A tyrosine on a helix, with alanines, a leucine and a phenylalanine nearby, marks the site considered here on the Rap1a immunity protein domain-containing protein from Shewanella. The binder is a nanobody, and both chains are numbered sequentially as shown.

Target: MKSVYRSFALLALPLLLICNNAKAEVDMGTYLNLCRASQDVCKLMFFSTVDGIKWGVLTNENYRGETDIKTQQHFFCWDELSKKSQSALFDEFFNSLNVNDFSSGTGAQLPLAYAVTASLKAKYPSCKK

Starting nanobody: QVQLVQSGGGLVQAGGSLRLSCAASVRLDDFYILGWYRQAPGKQRELVADISALGITNYADSGKGRFTISRDNAKNTVYLQMNRLKPEDTAVYYCHAKRLGVKGSEAWGQGTQVTVSS

Folding the sequences together gives this model.
Amino acid sequence: MKSVYRSFALLALPLLLICNNAKAEVDMGTYLNLCRASQDVCKLMFFSTVDGIKWGVLTNENYRGETDIKTQQHFFCWDELSKKSQSALFDEFFNSLNVNDFSSGTGAQLPLAYAVTASLKAKYPSCKK
Amino acid sequence: QVQLVQSGGGLVQAGGSLRLSCAASVRLDDFYILGWYRQAPGKQRELVADISALGITNYADSGKGRFTISRDNAKNTVYLQMNRLKPEDTAVYYCHAKRLGVKGSEAWGQGTQVTVSS
Repeated sequence: MKSVYRSFALLALPLLLICNNAKAEVDMGTYLNLCRASQDVCKLMFFSTVDGIKWGVLTNENYRGETDIKTQQHFFCWDELSKKSQSALFDEFFNSLNVNDFSSGTGAQLPLAYAVTASLKAKYPSCKK
Repeated sequence: QVQLVQSGGGLVQAGGSLRLSCAASVRLDDFYILGWYRQAPGKQRELVADISALGITNYADSGKGRFTISRDNAKNTVYLQMNRLKPEDTAVYYCHAKRLGVKGSEAWGQGTQVTVSS
């Protein structure tokens, strides 16, 4: 029993050190490097980011008293955005992206979540008026 | 169609200061990079300074310590404050903006002449 915990603890320590030394937020430069290394990681991180953005926006609409889907369209047009698979959104994001702007310099320091939000906002702006 | 309208510039003696302004026809929130470039006669256009949507700045060595880029989202305007100007700073200055969601979408200001007399 105790030897199993000691072995697991030794394996866990290097992982904690890696996490503690990494940025809490993935920037575009790091994200693009991950995309070059693994398409699966690239897509997974994108899908997770999109889910977080969608729920964050929807929660804010609800918090502001916009609980009817017809009124929750202030930031994104959900009528259009909800029709798109995550895979389609991934393709749209990369088709719109000038990779050189995010490979180095100030663009590379922008958070992945910012870039995805800005791209979605440009493609699916509010349809509420 | 994004329009960037520049103002400021002109003739100044060495050691003087100028502030360049660039007003956008749309919200600055749409741009992930806003910047200033310059082109002296017979030279290639070069980056002077840029600023990201989140306020991260970068300066070319030629103006570092003397130039400050800033943005005012309420006025949809980007500024370049240029202090301790030198004759070598003489050029046409251009503001530049890039946005996501439209591939290849760039906008350039019309250019403004800065002339620094010795």

All structures and effects on binding are computational judgments of a predicted interface, not measurements. Each mutant is built on and compared with the template, the best design so far. Initially, the nanobody's Tyr32 and Leu54 lie against the target's Leu110, while its Asp50 hydrogen-bonds to target Thr106 and its Lys98 forms a salt bridge with target Asp101.

Ala53 to Phe in CDR2, with Lys103 to Ser in CDR3, underperforms in silico. Ala53 rests against the target's Tyr114, whereas Lys103 has no lasting partner. A phenyl ring may not fit where a methyl group does, but the mutant cannot be placed reliably and the two effects are inseparable.

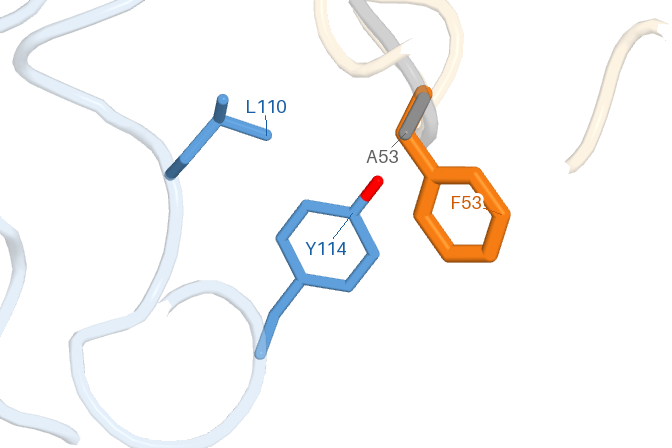
Ala53 to Phe near target Leu110 and Tyr114, with the old side chain in gray, the new in orange and target residues in blue. Only one of the repeated predictions is pictured each time, with dashes for its possible hydrogen bonds; the text goes by what most predictions agree on, which may be fewer bonds.

Thr57 to Lys in CDR2 leaves computed binding about the same. Neither side chain holds a contact with the target, which probably explains why the added charge matters little. The template stays.

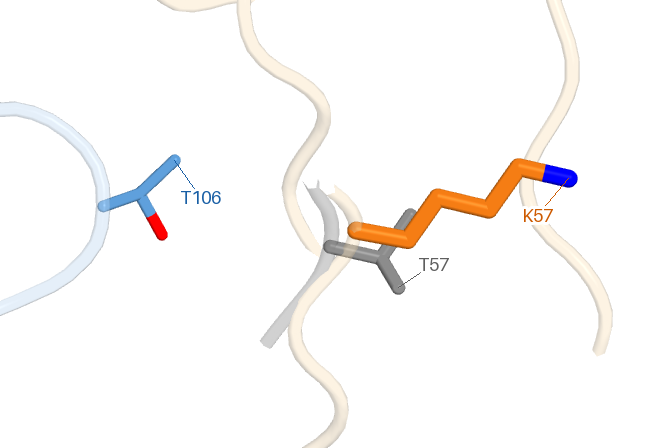
Ser52's neighbor in CDR2, position 57, changed from Thr to Lys near target Thr106.

Ser52 to Ile, also in CDR2, is predicted to weaken binding. The small serine sits against the target's Leu110, and the mutant has no dependable bound model. Isoleucine suits a leucine partner chemically, so the obstacle may be its branched bulk.

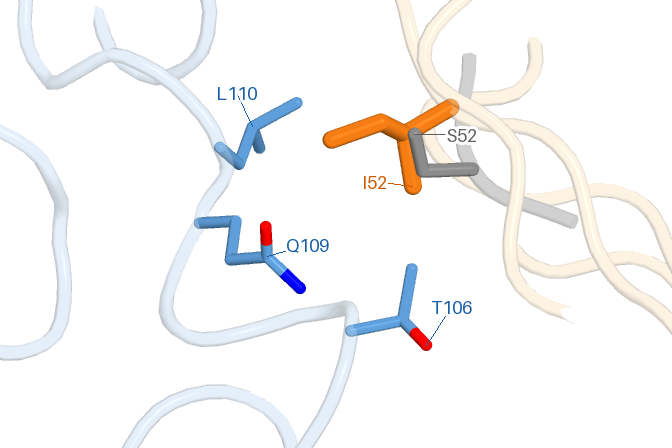
Ser52 to Ile beside target Thr106, Gln109 and Leu110.

With Tyr32 to His in CDR1 and Leu54 to Phe in CDR2, computed binding goes down. Tyr32 hydrogen-bonds to the target's Asp101 and touches Phe102, Leu110 and Tyr114, while Leu54 meets Leu110 and Pro111. A shorter ring at one position or a broader one at the other could spoil this fit, though the mutant's placement is too uncertain to tell.

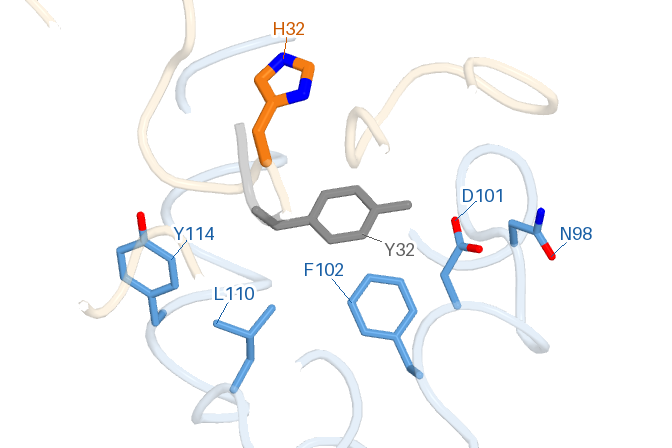
Tyr32 to His among target Asp101, Phe102, Leu110 and Tyr114.

The CDR2 pair Ser52 to Phe and Ile56 to Tyr underperforms in silico. The original residues lie against the target's Leu110 and against its Thr106 and Gln109, respectively. No trustworthy arrangement emerges for the rings. Crowding at position 52 would agree with the isoleucine result, but Tyr56 may contribute.

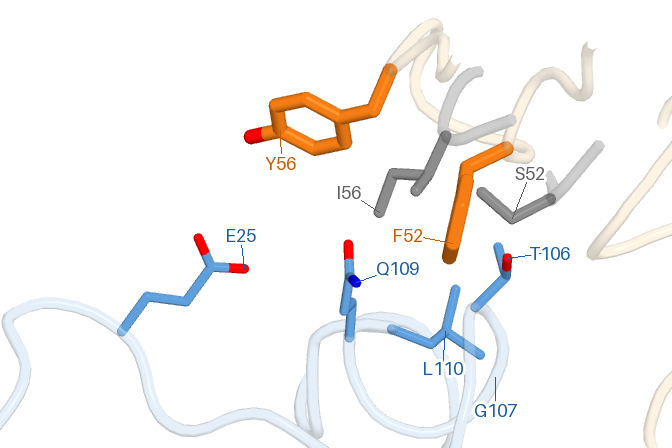
Ser52 to Phe and Ile56 to Tyr near target Thr106, Gln109 and Leu110.

Ile56 to Asn alone makes no appreciable difference in silico. Asparagine keeps the contact with the target's Gln109 and gives up Thr106. Beside these polar partners a hydrophobic side chain seems dispensable. The starting design remains the template.

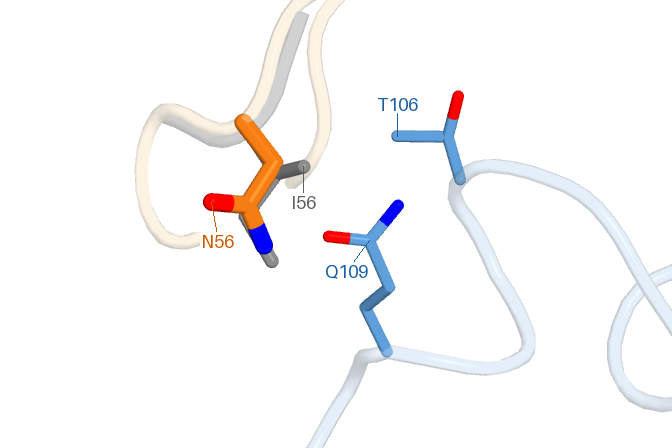
Ile56 to Asn beside target Thr106 and Gln109.

Phe31 to Tyr in CDR1 is predicted to strengthen binding greatly. Phenylalanine only grazes the target's Tyr114, whereas tyrosine settles against Tyr114, Thr117, Ala118 and Lys121. The backbone of the nanobody's Asp30 gains a hydrogen bond to Tyr114, and its Ile56 and Asn58 reach target Leu110 and Gly105, although Tyr32 lets go of Asp101 and Phe102. The hydroxyl has no identified hydrogen bond, but a polar-tipped ring plausibly suits this partly polar helix face. This mutant becomes the template.

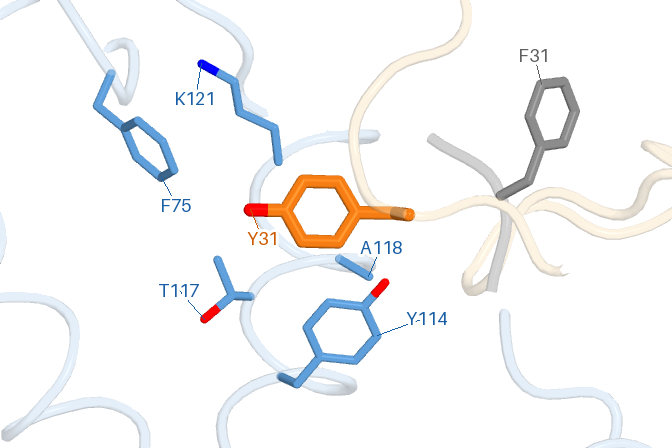
Phe31 to Tyr against target Tyr114, Thr117, Ala118 and Lys121.

Computed binding falls sharply when Tyr31 to Phe is combined with Ser52 to Ala. Ala52 sits closer to the target's Thr106 and Leu110 than serine does, but Phe31 retains only a glancing touch on Tyr114. The nanobody shifts, restoring the old Tyr32 contacts and losing the backbone hydrogen bonds of Asp30 and Asn58. The reversion is the likelier cause.

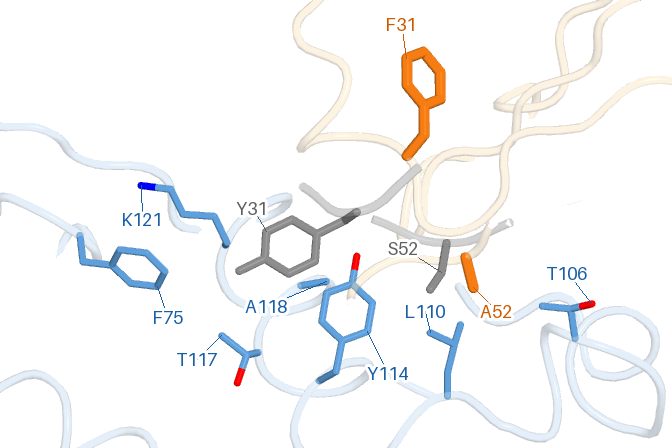
Tyr31 to Phe and Ser52 to Ala, with target Thr106, Leu110, Tyr114 and Lys121.

Asp30 to Arg with Tyr31 to Phe, both in CDR1, underperforms by a wide margin in silico. The backbone hydrogen bond from position 30 to the target's Tyr114 disappears, and Phe31 again only brushes that ring. The bond also vanishes in the preceding mutant, which keeps Asp30, so arginine need not be responsible.

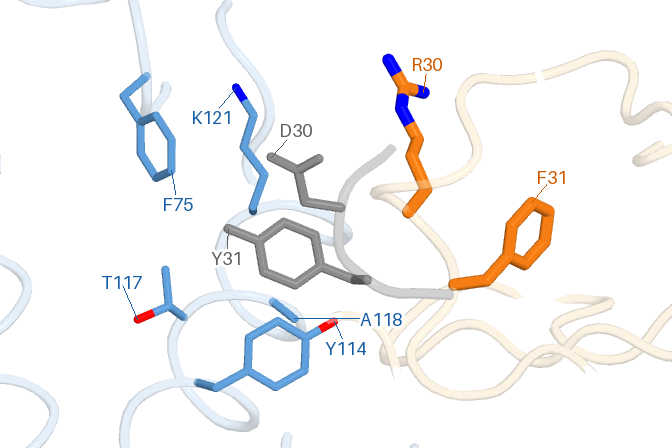
Asp30 to Arg and Tyr31 to Phe near target Tyr114, Thr117, Ala118 and Lys121.

Asp50 to Val in CDR2 and Arg99 to Leu in CDR3 are together predicted to weaken binding severely. Asp50 hydrogen-bonds to the target's Thr106, and Arg99 to the backbone of its Ala118. Hydrocarbon side chains can supply neither bond, and no convincing complex is found. Which loss matters more is unresolved.

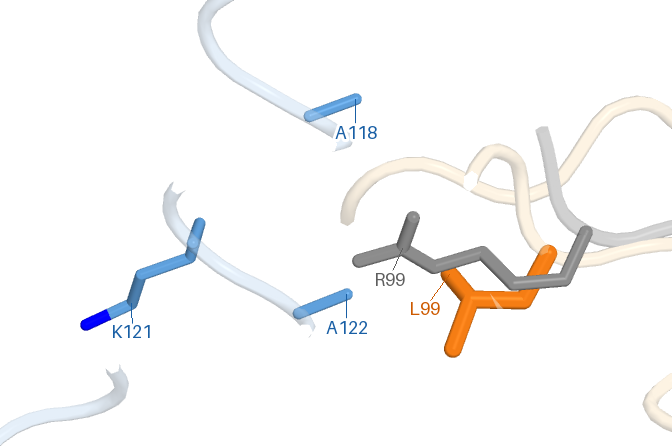
Arg99 to Leu beside target Ala118, Lys121 and Ala122.

For Tyr31 to His with Lys103 to Arg, computed binding drops steeply. Arg103 preserves lysine's contacts in this template, with target Ser96 and the backbone of Asn95, and adds a hydrogen bond to the backbone of Leu97. His31 touches Tyr114 and Ala118 but misses Thr117 and Lys121, suggesting that a polar ring also needs tyrosine's reach.

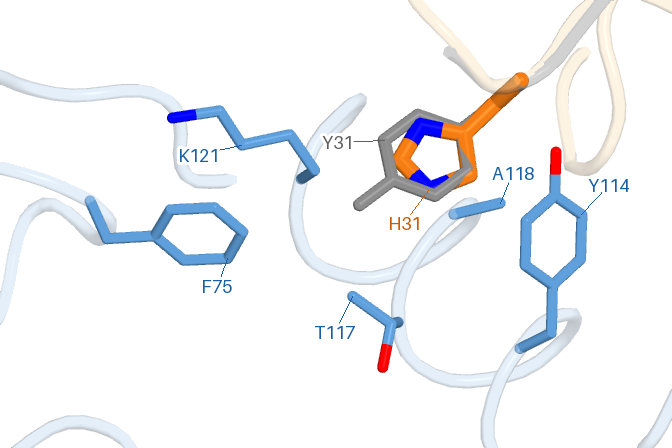
Tyr31 to His against target Tyr114, Thr117, Ala118 and Lys121.

Ile33 to Met in CDR1 with Gly101 to Phe in CDR3 far outperforms the template in silico. Met33 rests on the target's Thr106, which isoleucine only skims. Where glycine hardly meets the target, Phe101 nestles among Phe93, Ser96, Leu97, Phe102, Ala115, Ala118 and Ser119, while the nanobody's Lys103 loses its contacts. Filling this largely hydrophobic pocket probably supplies much of the gain, although methionine's share is unknown. Both mutations enter the template.

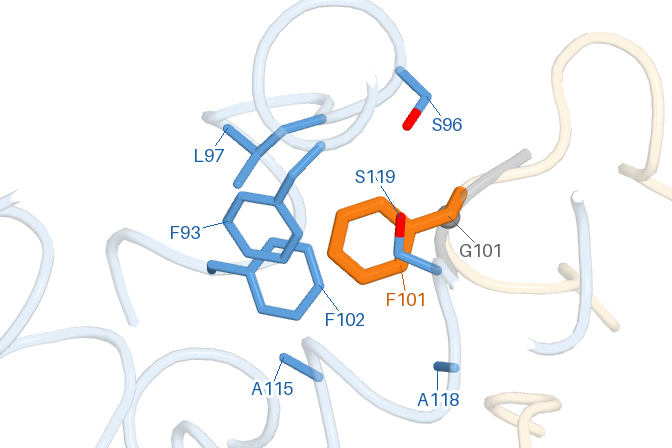
Gly101 to Phe among target Phe93, Leu97, Phe102, Ala115 and Ala118.

Phe101 to Ile sends computed binding far down. Isoleucine still touches the target's Ser96, Phe102 and Ser119, but not Phe93, Leu97, Ala115 or Ala118, and the return of the nanobody's Lys103 contacts does not compensate. With Met33 unchanged, this isolates position 101, where a long, flat ring appears to fill space that a short branched chain cannot.

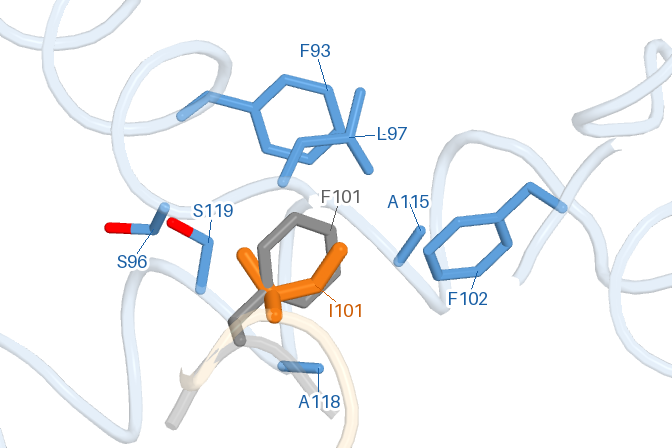
Phe101 to Ile among target Phe93, Ser96, Leu97, Phe102 and Ser119.

Tyr31 to Phe with Thr57 to Tyr underperforms heavily in silico. Tyr57 loses even threonine's faint touch on the target's Thr106 and Gln109, and Phe31 withdraws to marginal contact with Tyr114. As the nanobody moves, its Tyr32 and Ala53 meet Tyr114, but the hydrogen bonds from Asp30 and Asp50 break.

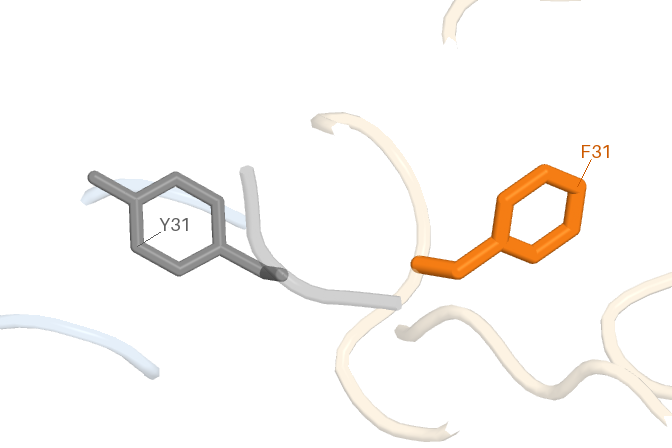
Tyr31 to Phe, with the old binder laid onto the new pose and no target residue close enough to draw.

Tyr31 to Phe by itself is predicted to weaken binding greatly. The template's fit against target Tyr114 through Lys121 gives way to a complex too uncertain to describe. Removing the hydroxyl is thus enough for a large loss, even with Phe101 present, and the mutations previously paired with this reversion cannot be judged separately.

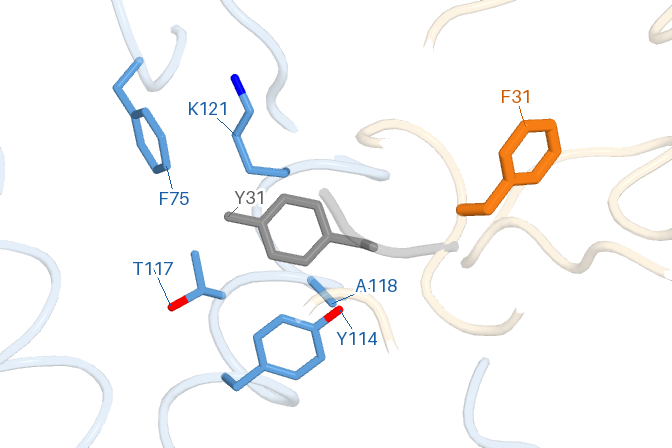
Tyr31 to Phe, laid onto the template's pose near target Tyr114, Thr117, Ala118 and Lys121.

With Lys98 to Arg and Arg99 to Asn in CDR3, computed binding goes down. Arg98 keeps the salt bridge to the target's Asp101, though with less close packing. Asn99, probably too short, loses arginine's hydrogen bond to the Ala118 backbone and its contact with Ala122. Elsewhere, the nanobody's Asn58 loses its backbone bond to target Thr106. The template is retained.

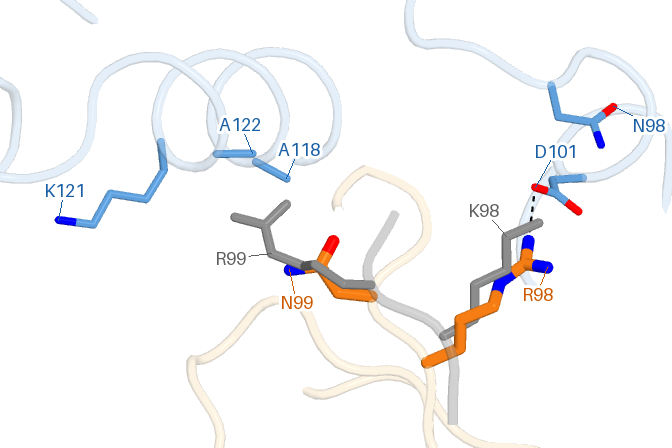
Lys98 to Arg and Arg99 to Asn near target Asp101, Ala118 and Ala122.

The best design carries Phe31 to Tyr, Ile33 to Met and Gly101 to Phe. It far outperforms the starting nanobody in silico, and its interface is predicted with confidence.

Final nanobody: QVQLVQSGGGLVQAGGSLRLSCAASVRLDDYYMLGWYRQAPGKQRELVADISALGITNYADSGKGRFTISRDNAKNTVYLQMNRLKPEDTAVYYCHAKRLFVKGSEAWGQGTQVTVSS

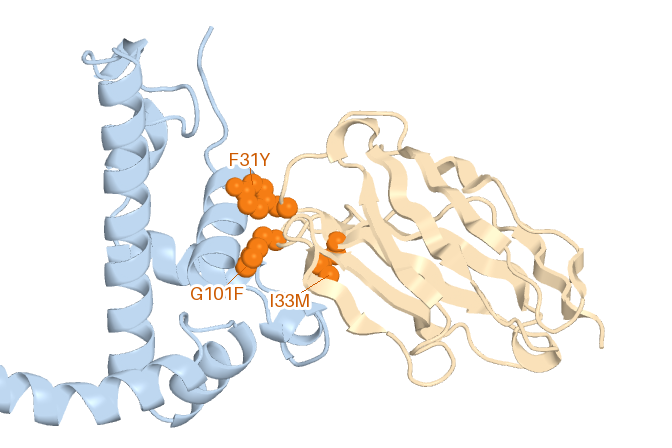
The final complex, with the target in pale blue, the nanobody in pale orange and the changed side chains as orange spheres.

The predictions favor a binder with two well-fitted aromatic residues: tyrosine at position 31, along the target's helix from Tyr114 to Lys121, and phenylalanine at position 101, in the pocket lined by target Phe93, Leu97 and Phe102. Around them they favor keeping Asp50 for target Thr106, a positive charge at 98 for target Asp101, and the long Arg99 for the Ala118 backbone, although these positions are varied only in pairs. In the starting design, position 56 tolerates asparagine and position 57 lysine. The predictions argue against bulk at position 52, isoleucine at 101, and any ring at 31 that lacks tyrosine's length and polar tip.